# Binding a helical face of a RelE/ParE family toxin

How does a small protein grip a surface where exposed hydrocarbon lies among long, charged side chains? It must cover the nonpolar patches while offering partners to the polar groups it pulls away from water. That is the problem posed by this largely helical site on a type II toxin-antitoxin system RelE/ParE family toxin from Eubacteriales.

Target sequence: MTYKIKYLPLAVQDLNDIARYLSGFYPKTARRVLKEMREKITKLGDTPRMCEVYALDPTYRKLVADQYLVFYHVNENIKVVEIHRVLRGSWNLPQYLE

Starting minibinder, 88 residues: MKKFLKELKKKLKKIKKKAKKSTKAKELEKLQKKGEKLFDMFAEELRKNPSSEEEQDEITKVLFMILDVDDDVEKRIEKAKKAEKKNQ

All structures and binding effects here are inferred by computation, not observed in experiments.

The binder meets the target with its second and third helices. Each mutant is built on and compared with the baseline, the best design so far, and its substitutions carry forward only if it becomes the new baseline. Substitutions are always in the binder.

## The two contact helices

Q: What does p.Ala43Asn, a methyl exchanged for an amide side chain on helix 2, do?

A: The mutant is predicted to bind more weakly. Ala43 only grazes target Ser23, whereas asparagine rests against it and forms a hydrogen bond. However, binder Phe39 loses that serine, and binder Gln56 and Ile59 lose contacts with target Asn16. The larger residue may buy its bond by displacing its neighbours.

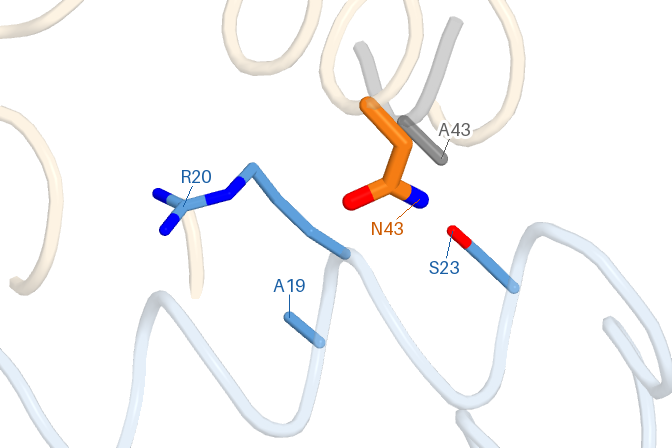
The p.Ala43Asn site with target Ala19, Arg20 and Ser23, showing the old side chain in gray, the new one in orange and target residues in blue. Here and below, any dashes link polar atoms that lie close in one sampled model; a bond that most other predictions lack is treated as absent in the text.

Q: How does an aromatic ring fare on helix 3, with p.Leu67Tyr?

A: It is predicted to be strongly deleterious. Leu67 lies against target Leu34 and Lys35, whose hydrocarbon suits an aliphatic partner. The tyrosine mutant cannot be placed reliably on the target, so its contacts are unknown, but the ring may be too bulky.

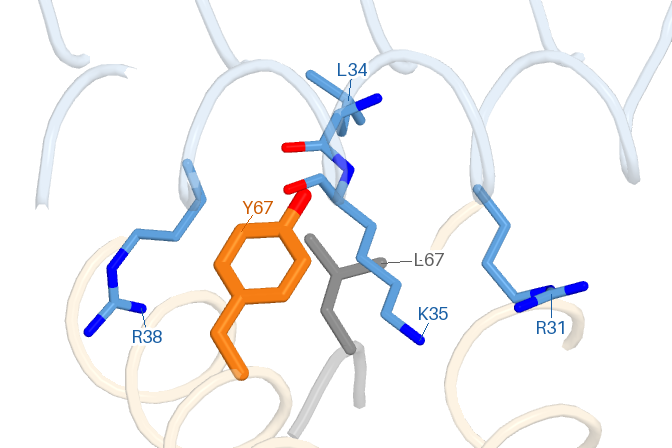
The p.Leu67Tyr site with target Arg31, Leu34, Lys35 and Arg38.

Q: What follows from lengthening an acid on helix 3, with p.Asp71Glu?

A: The substitution is predicted to be neutral. Either acid sits near target Glu39, so the like charges remain neighbours. Binder Phe39 gains contact with target Leu34, without evident benefit.

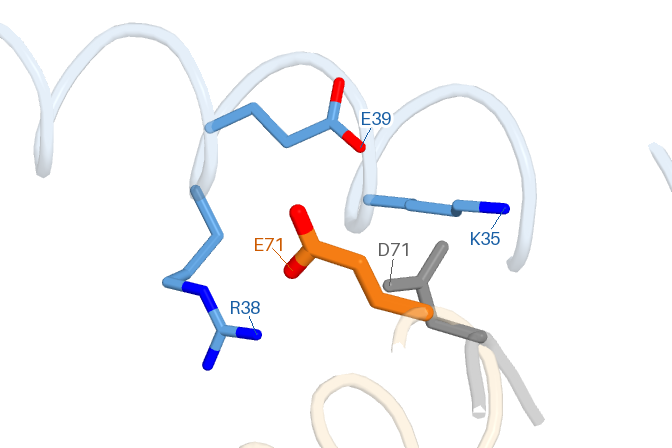
The p.Asp71Glu site with target Lys35, Arg38 and Glu39.

Q: Suppose a side chain shrinks on each helix, with p.Phe39Leu and p.Ile59Thr?

A: This mutant is predicted to bind more weakly. Phe39 spreads over target Ser23, Ala30 and Arg31, while leucine only brushes the serine and arginine. Thr59 scarcely reaches target Asn16, against which isoleucine rests, and binder Arg47 and Gln56 lose hydrogen bonds. Poorer coverage is a plausible cause, though this mutant cannot divide the blame.

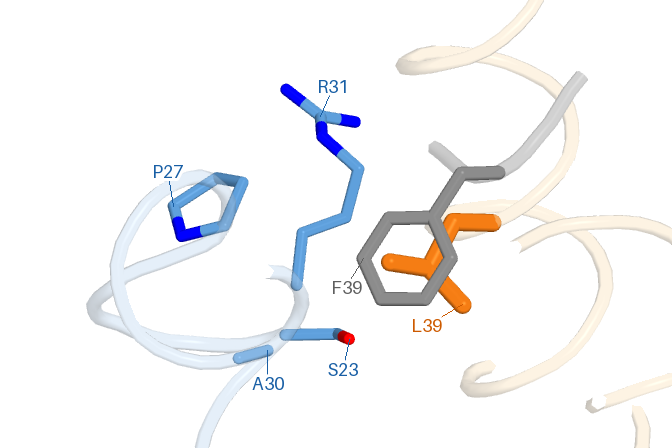
The p.Phe39Leu site with target Ser23, Pro27, Ala30 and Arg31.

## Acids around the rim

Q: What happens when p.Asp57Val makes a helix 3 acid nonpolar?

A: The mutant is predicted to bind much more tightly and becomes the baseline. Both residues merely skim target Val12. Elsewhere, binder Phe39 replaces binder Leu63 against target Leu34, and binder Phe64 loses a backbone hydrogen bond to target Arg38. These contacts do not explain so large a gain, although removing a charge beside a nonpolar residue may help.

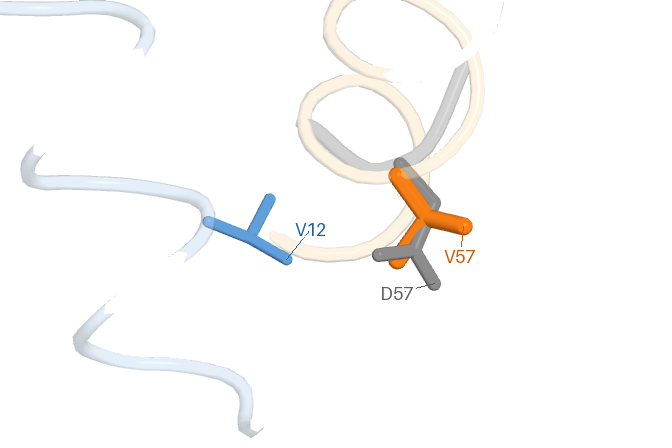
The p.Asp57Val site with target Val12.

Q: And when p.Glu36Trp turns a helix 2 acid into a large aromatic?

A: That is predicted to be strongly deleterious. Both side chains lie against target Arg31, but the mutant loses the salt bridge from binder Asp40 to that arginine, along with contacts to target Gly24 and Asn16. A new bridge from binder Asp71 to target Lys35 does not compensate. The indole may disrupt the acidic surroundings that suit the arginine.

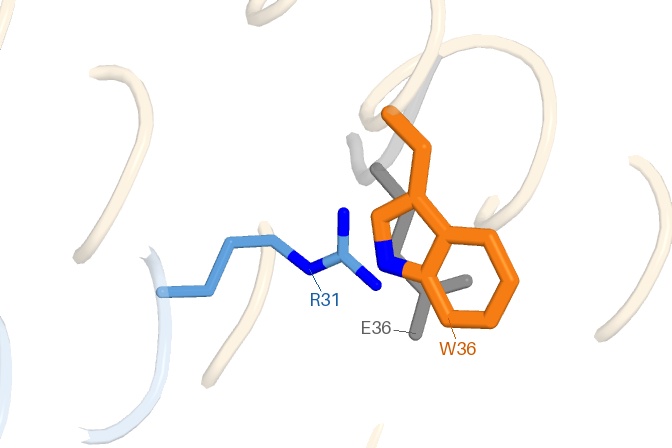
The p.Glu36Trp site with target Arg31.

Q: What comes of trimming a helix 3 acid to a methyl, with p.Asp70Ala?

A: The mutant is predicted to bind far more weakly. Asp70 presses against target Lys35 and forms a salt bridge with it, while alanine makes no lasting contact. Binder Asp71 now touches the lysine, but apparently cannot replace the charge pair. Unlike binder Asp57, the acid removed here has a positive partner.

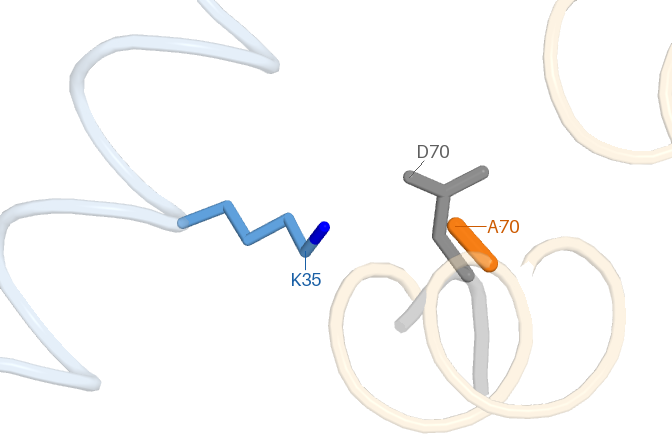
The p.Asp70Ala site with target Lys35.

## Facing target Ser23 and Asn16

Q: What if p.Ala43Gly removes a side chain from helix 2 altogether?

A: It is predicted to be beneficial, and Gly43 joins Val57 in the baseline. Glycine, like alanine, only grazes target Ser23, so the contacts offer no explanation. Glycine usually costs helix stability, but this result and the asparagine mutant together suggest that space is tight here.

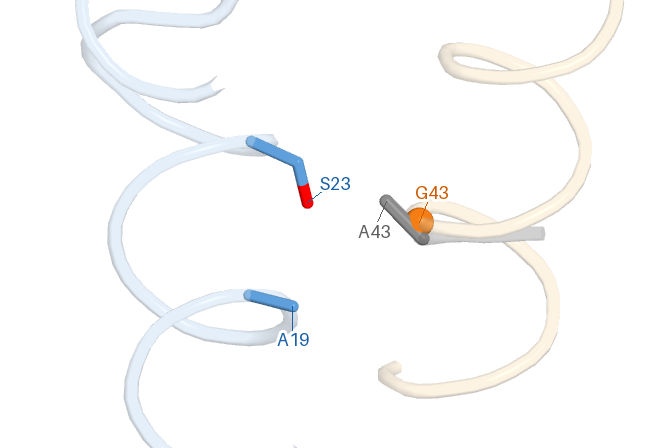
The p.Ala43Gly site with target Ala19 and Ser23.

Q: How do p.Gln56Lys and p.Thr60Ser, a turn apart on helix 3, fare together?

A: The pair is predicted to be deleterious. Both original side chains form hydrogen bonds with target Asn16. Lysine keeps the backbone bond but lies against target Val12 and Gln13, and serine hardly reaches target Val12 or Asn16. Leaving the target amide without these partners may be the cost, but neither substitution is isolated.

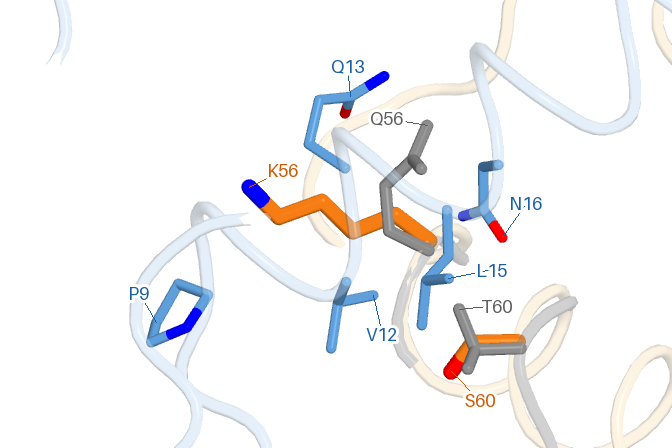
The p.Gln56Lys and p.Thr60Ser sites with target residues including Val12, Gln13 and Asn16.

## Facing target Lys35 and Arg38

Q: What is the effect of shortening a helix 3 acid, with p.Glu74Asp?

A: The mutant is predicted to bind about as tightly as the baseline. Aspartate preserves the salt bridge to target Lys35, so charge seems to matter more than reach here.

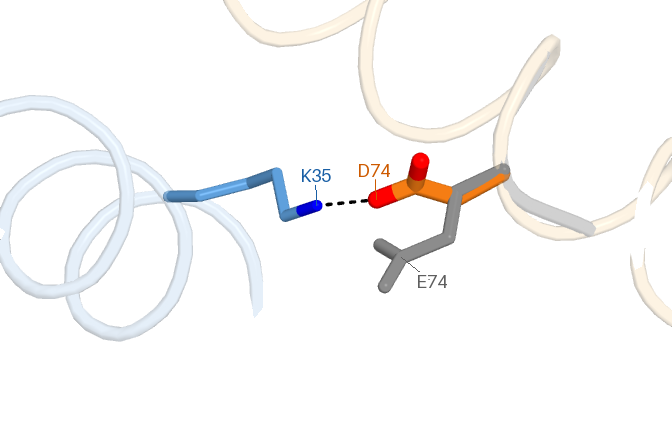
The p.Glu74Asp site with target Lys35.

Q: What about exchanging a helix 3 ring for a branched chain, with p.Phe64Leu?

A: This is predicted to be neutral. Leucine retains contact with target Tyr7 and Arg38 but gives up target Leu15. Meanwhile, binder Thr60 gains a hydrogen bond to the backbone of target Val12, and binder Leu67 reaches target Arg38, perhaps offsetting the loss.

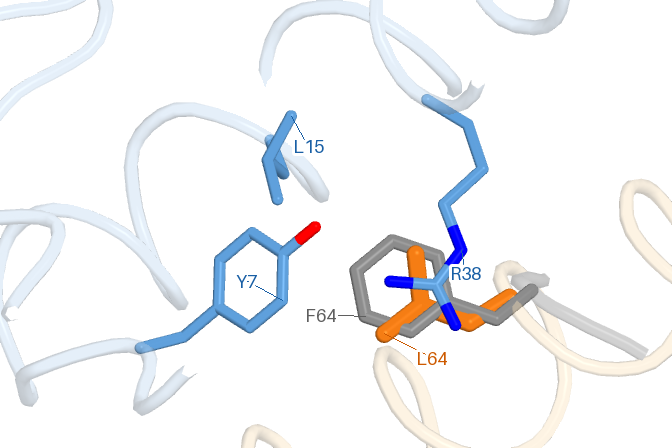
The p.Phe64Leu site with target Tyr7, Leu15 and Arg38.

## Around target Arg20 and along binder helix 3

Q: What results from combining p.Arg47Asn on helix 2 with p.Gln56Lys?

A: Predicted binding is essentially unchanged. Arg47 lies along target Arg20 and Gly24 and hydrogen-bonds to target Ser23, whereas asparagine bonds to the backbone of target Arg20. Lys56 keeps the backbone bond to target Asn16, with packing replacing the side-chain bond. Target Arg31 also switches its salt bridge from binder Asp40 to Asp70. Gains and losses appear to balance.

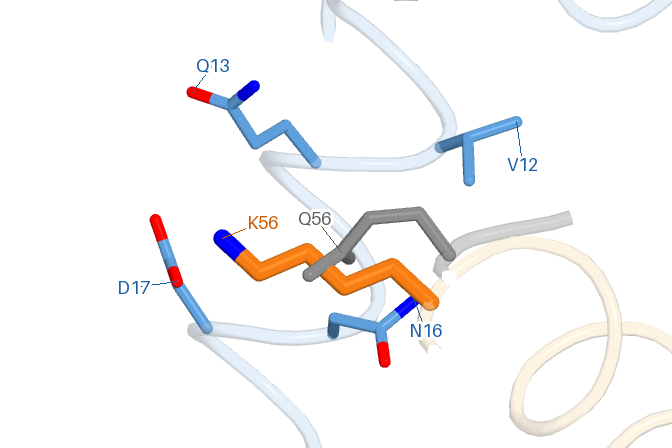
The p.Gln56Lys site with target Val12, Gln13, Asn16 and Asp17.

Q: What does p.Ile59Thr do by itself?

A: The mutant is predicted to bind more weakly. Threonine trades isoleucine's packing against target Asn16 for a hydrogen bond, but binder Gln56 loses its side-chain bond to that residue. Binder Leu46 also replaces binder Leu63 against target Ala19. A new hydrogen bond may add little when an existing one disappears.

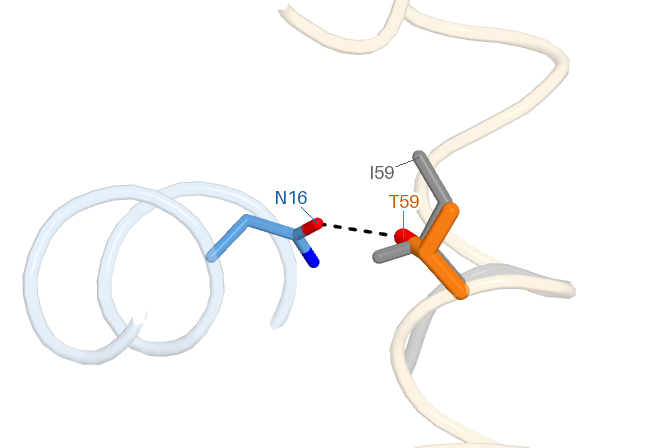
The p.Ile59Thr site with target Asn16.

Q: How does p.Leu46Ile on helix 2 fare alongside p.Asp71Ser on helix 3?

A: This mutant is predicted to bind more tightly and becomes the baseline. Isoleucine keeps leucine's contact with target Arg20, adds a backbone hydrogen bond to it, and reaches target Ala19. Serine replaces the like-charge encounter with target Glu39 by a hydrogen bond. Binder Arg47 engages target Ser23 more fully, although binder Phe39 leaves it, and target Asn16 loses binder Ile59 and the side-chain bond from binder Gln56. Better packing, less repulsion or both could account for the gain.

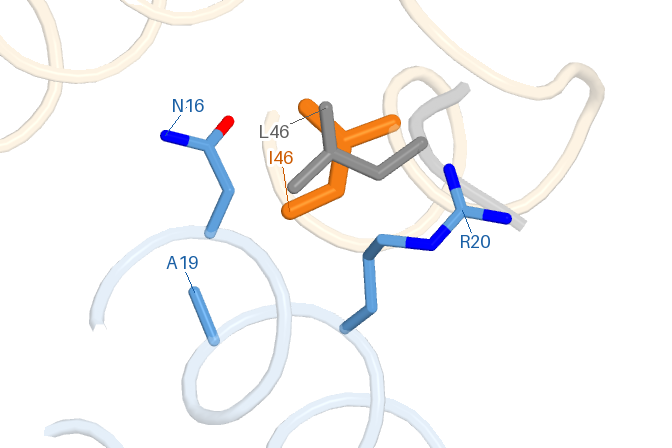
The p.Leu46Ile site with target Asn16, Ala19 and Arg20.

Q: What does one extra carbon on helix 3 do, with p.Val69Ile?

A: It is predicted to be neutral. Neither residue stays in contact with the target, which probably explains the indifference.

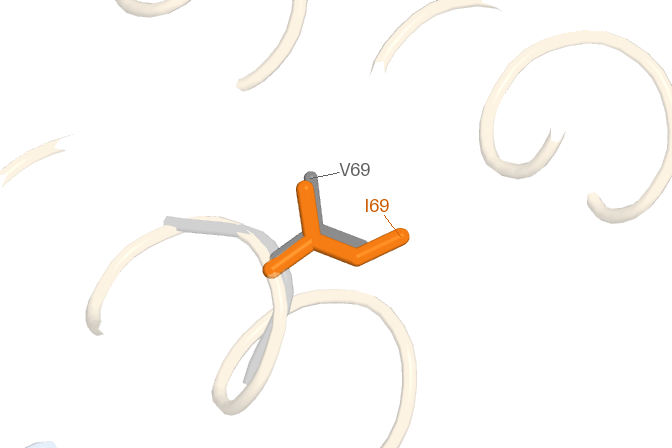
The p.Val69Ile site, with no target residue near enough to draw.

Q: And what does p.Gln56Lys do on its own?

A: Predicted binding stays about the same. Both residues rest against target Asn16 and make a backbone hydrogen bond to it. This hints that p.Thr60Ser is the costly half of the earlier pair, but only weakly, because Gln56 in this baseline already lacks its side-chain bond.

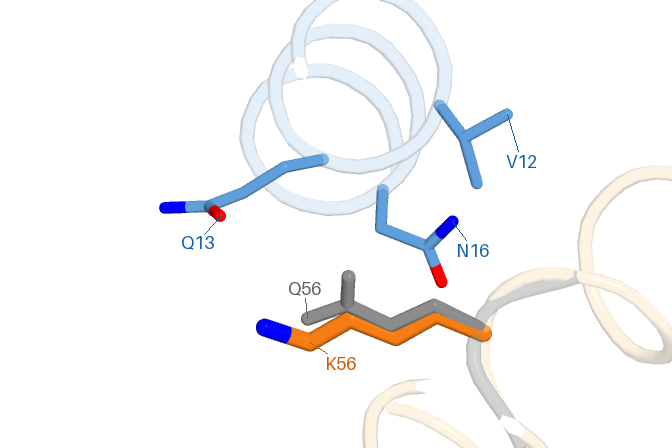
The p.Gln56Lys site with target Val12, Gln13 and Asn16.

## The whole interface

The best design carries p.Ala43Gly, p.Leu46Ile, p.Asp57Val and p.Asp71Ser. It is predicted to bind much more tightly than the starting design, and its interface is modelled with confidence.

Final sequence: MKKFLKELKKKLKKIKKKAKKSTKAKELEKLQKKGEKLFDMFGEEIRKNPSSEEEQVEITKVLFMILDVDSDVEKRIEKAKKAEKKNQ

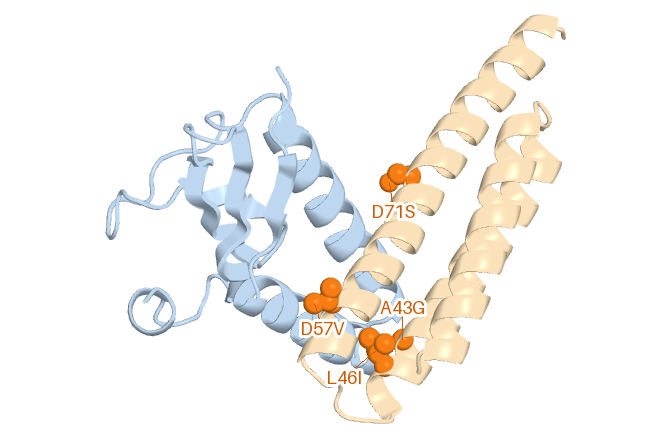
The final complex, with the target in pale blue, the binder in pale orange and side chains that differ from the start as orange spheres.

What does this target want from a binder? The predictions favor a nonpolar centre: an aromatic at binder position 39 against target Ala30, Arg31 and Leu34, leucine at 67 against target Leu34, Lys35 and Arg38, and phenylalanine or leucine at 64 against target Tyr7.

Around that centre, they favor acids facing positive charges. Binder Asp70 and either acid at 74 pair with target Lys35, binder Glu36 lies beside target Arg31, and binder Asp68, never varied, pairs with target Arg38. Binder Thr60 supplies a hydrogen bond to target Asn16. The predictions also prefer glycine at binder position 43, valine over aspartate at 57, and Ile46 together with Ser71.

They disfavor large aromatics at binder positions 36 and 67, asparagine at 43, threonine at 59 and loss of the acid at 70. Throughout, a new hydrogen bond has to be weighed against the contacts lost around it.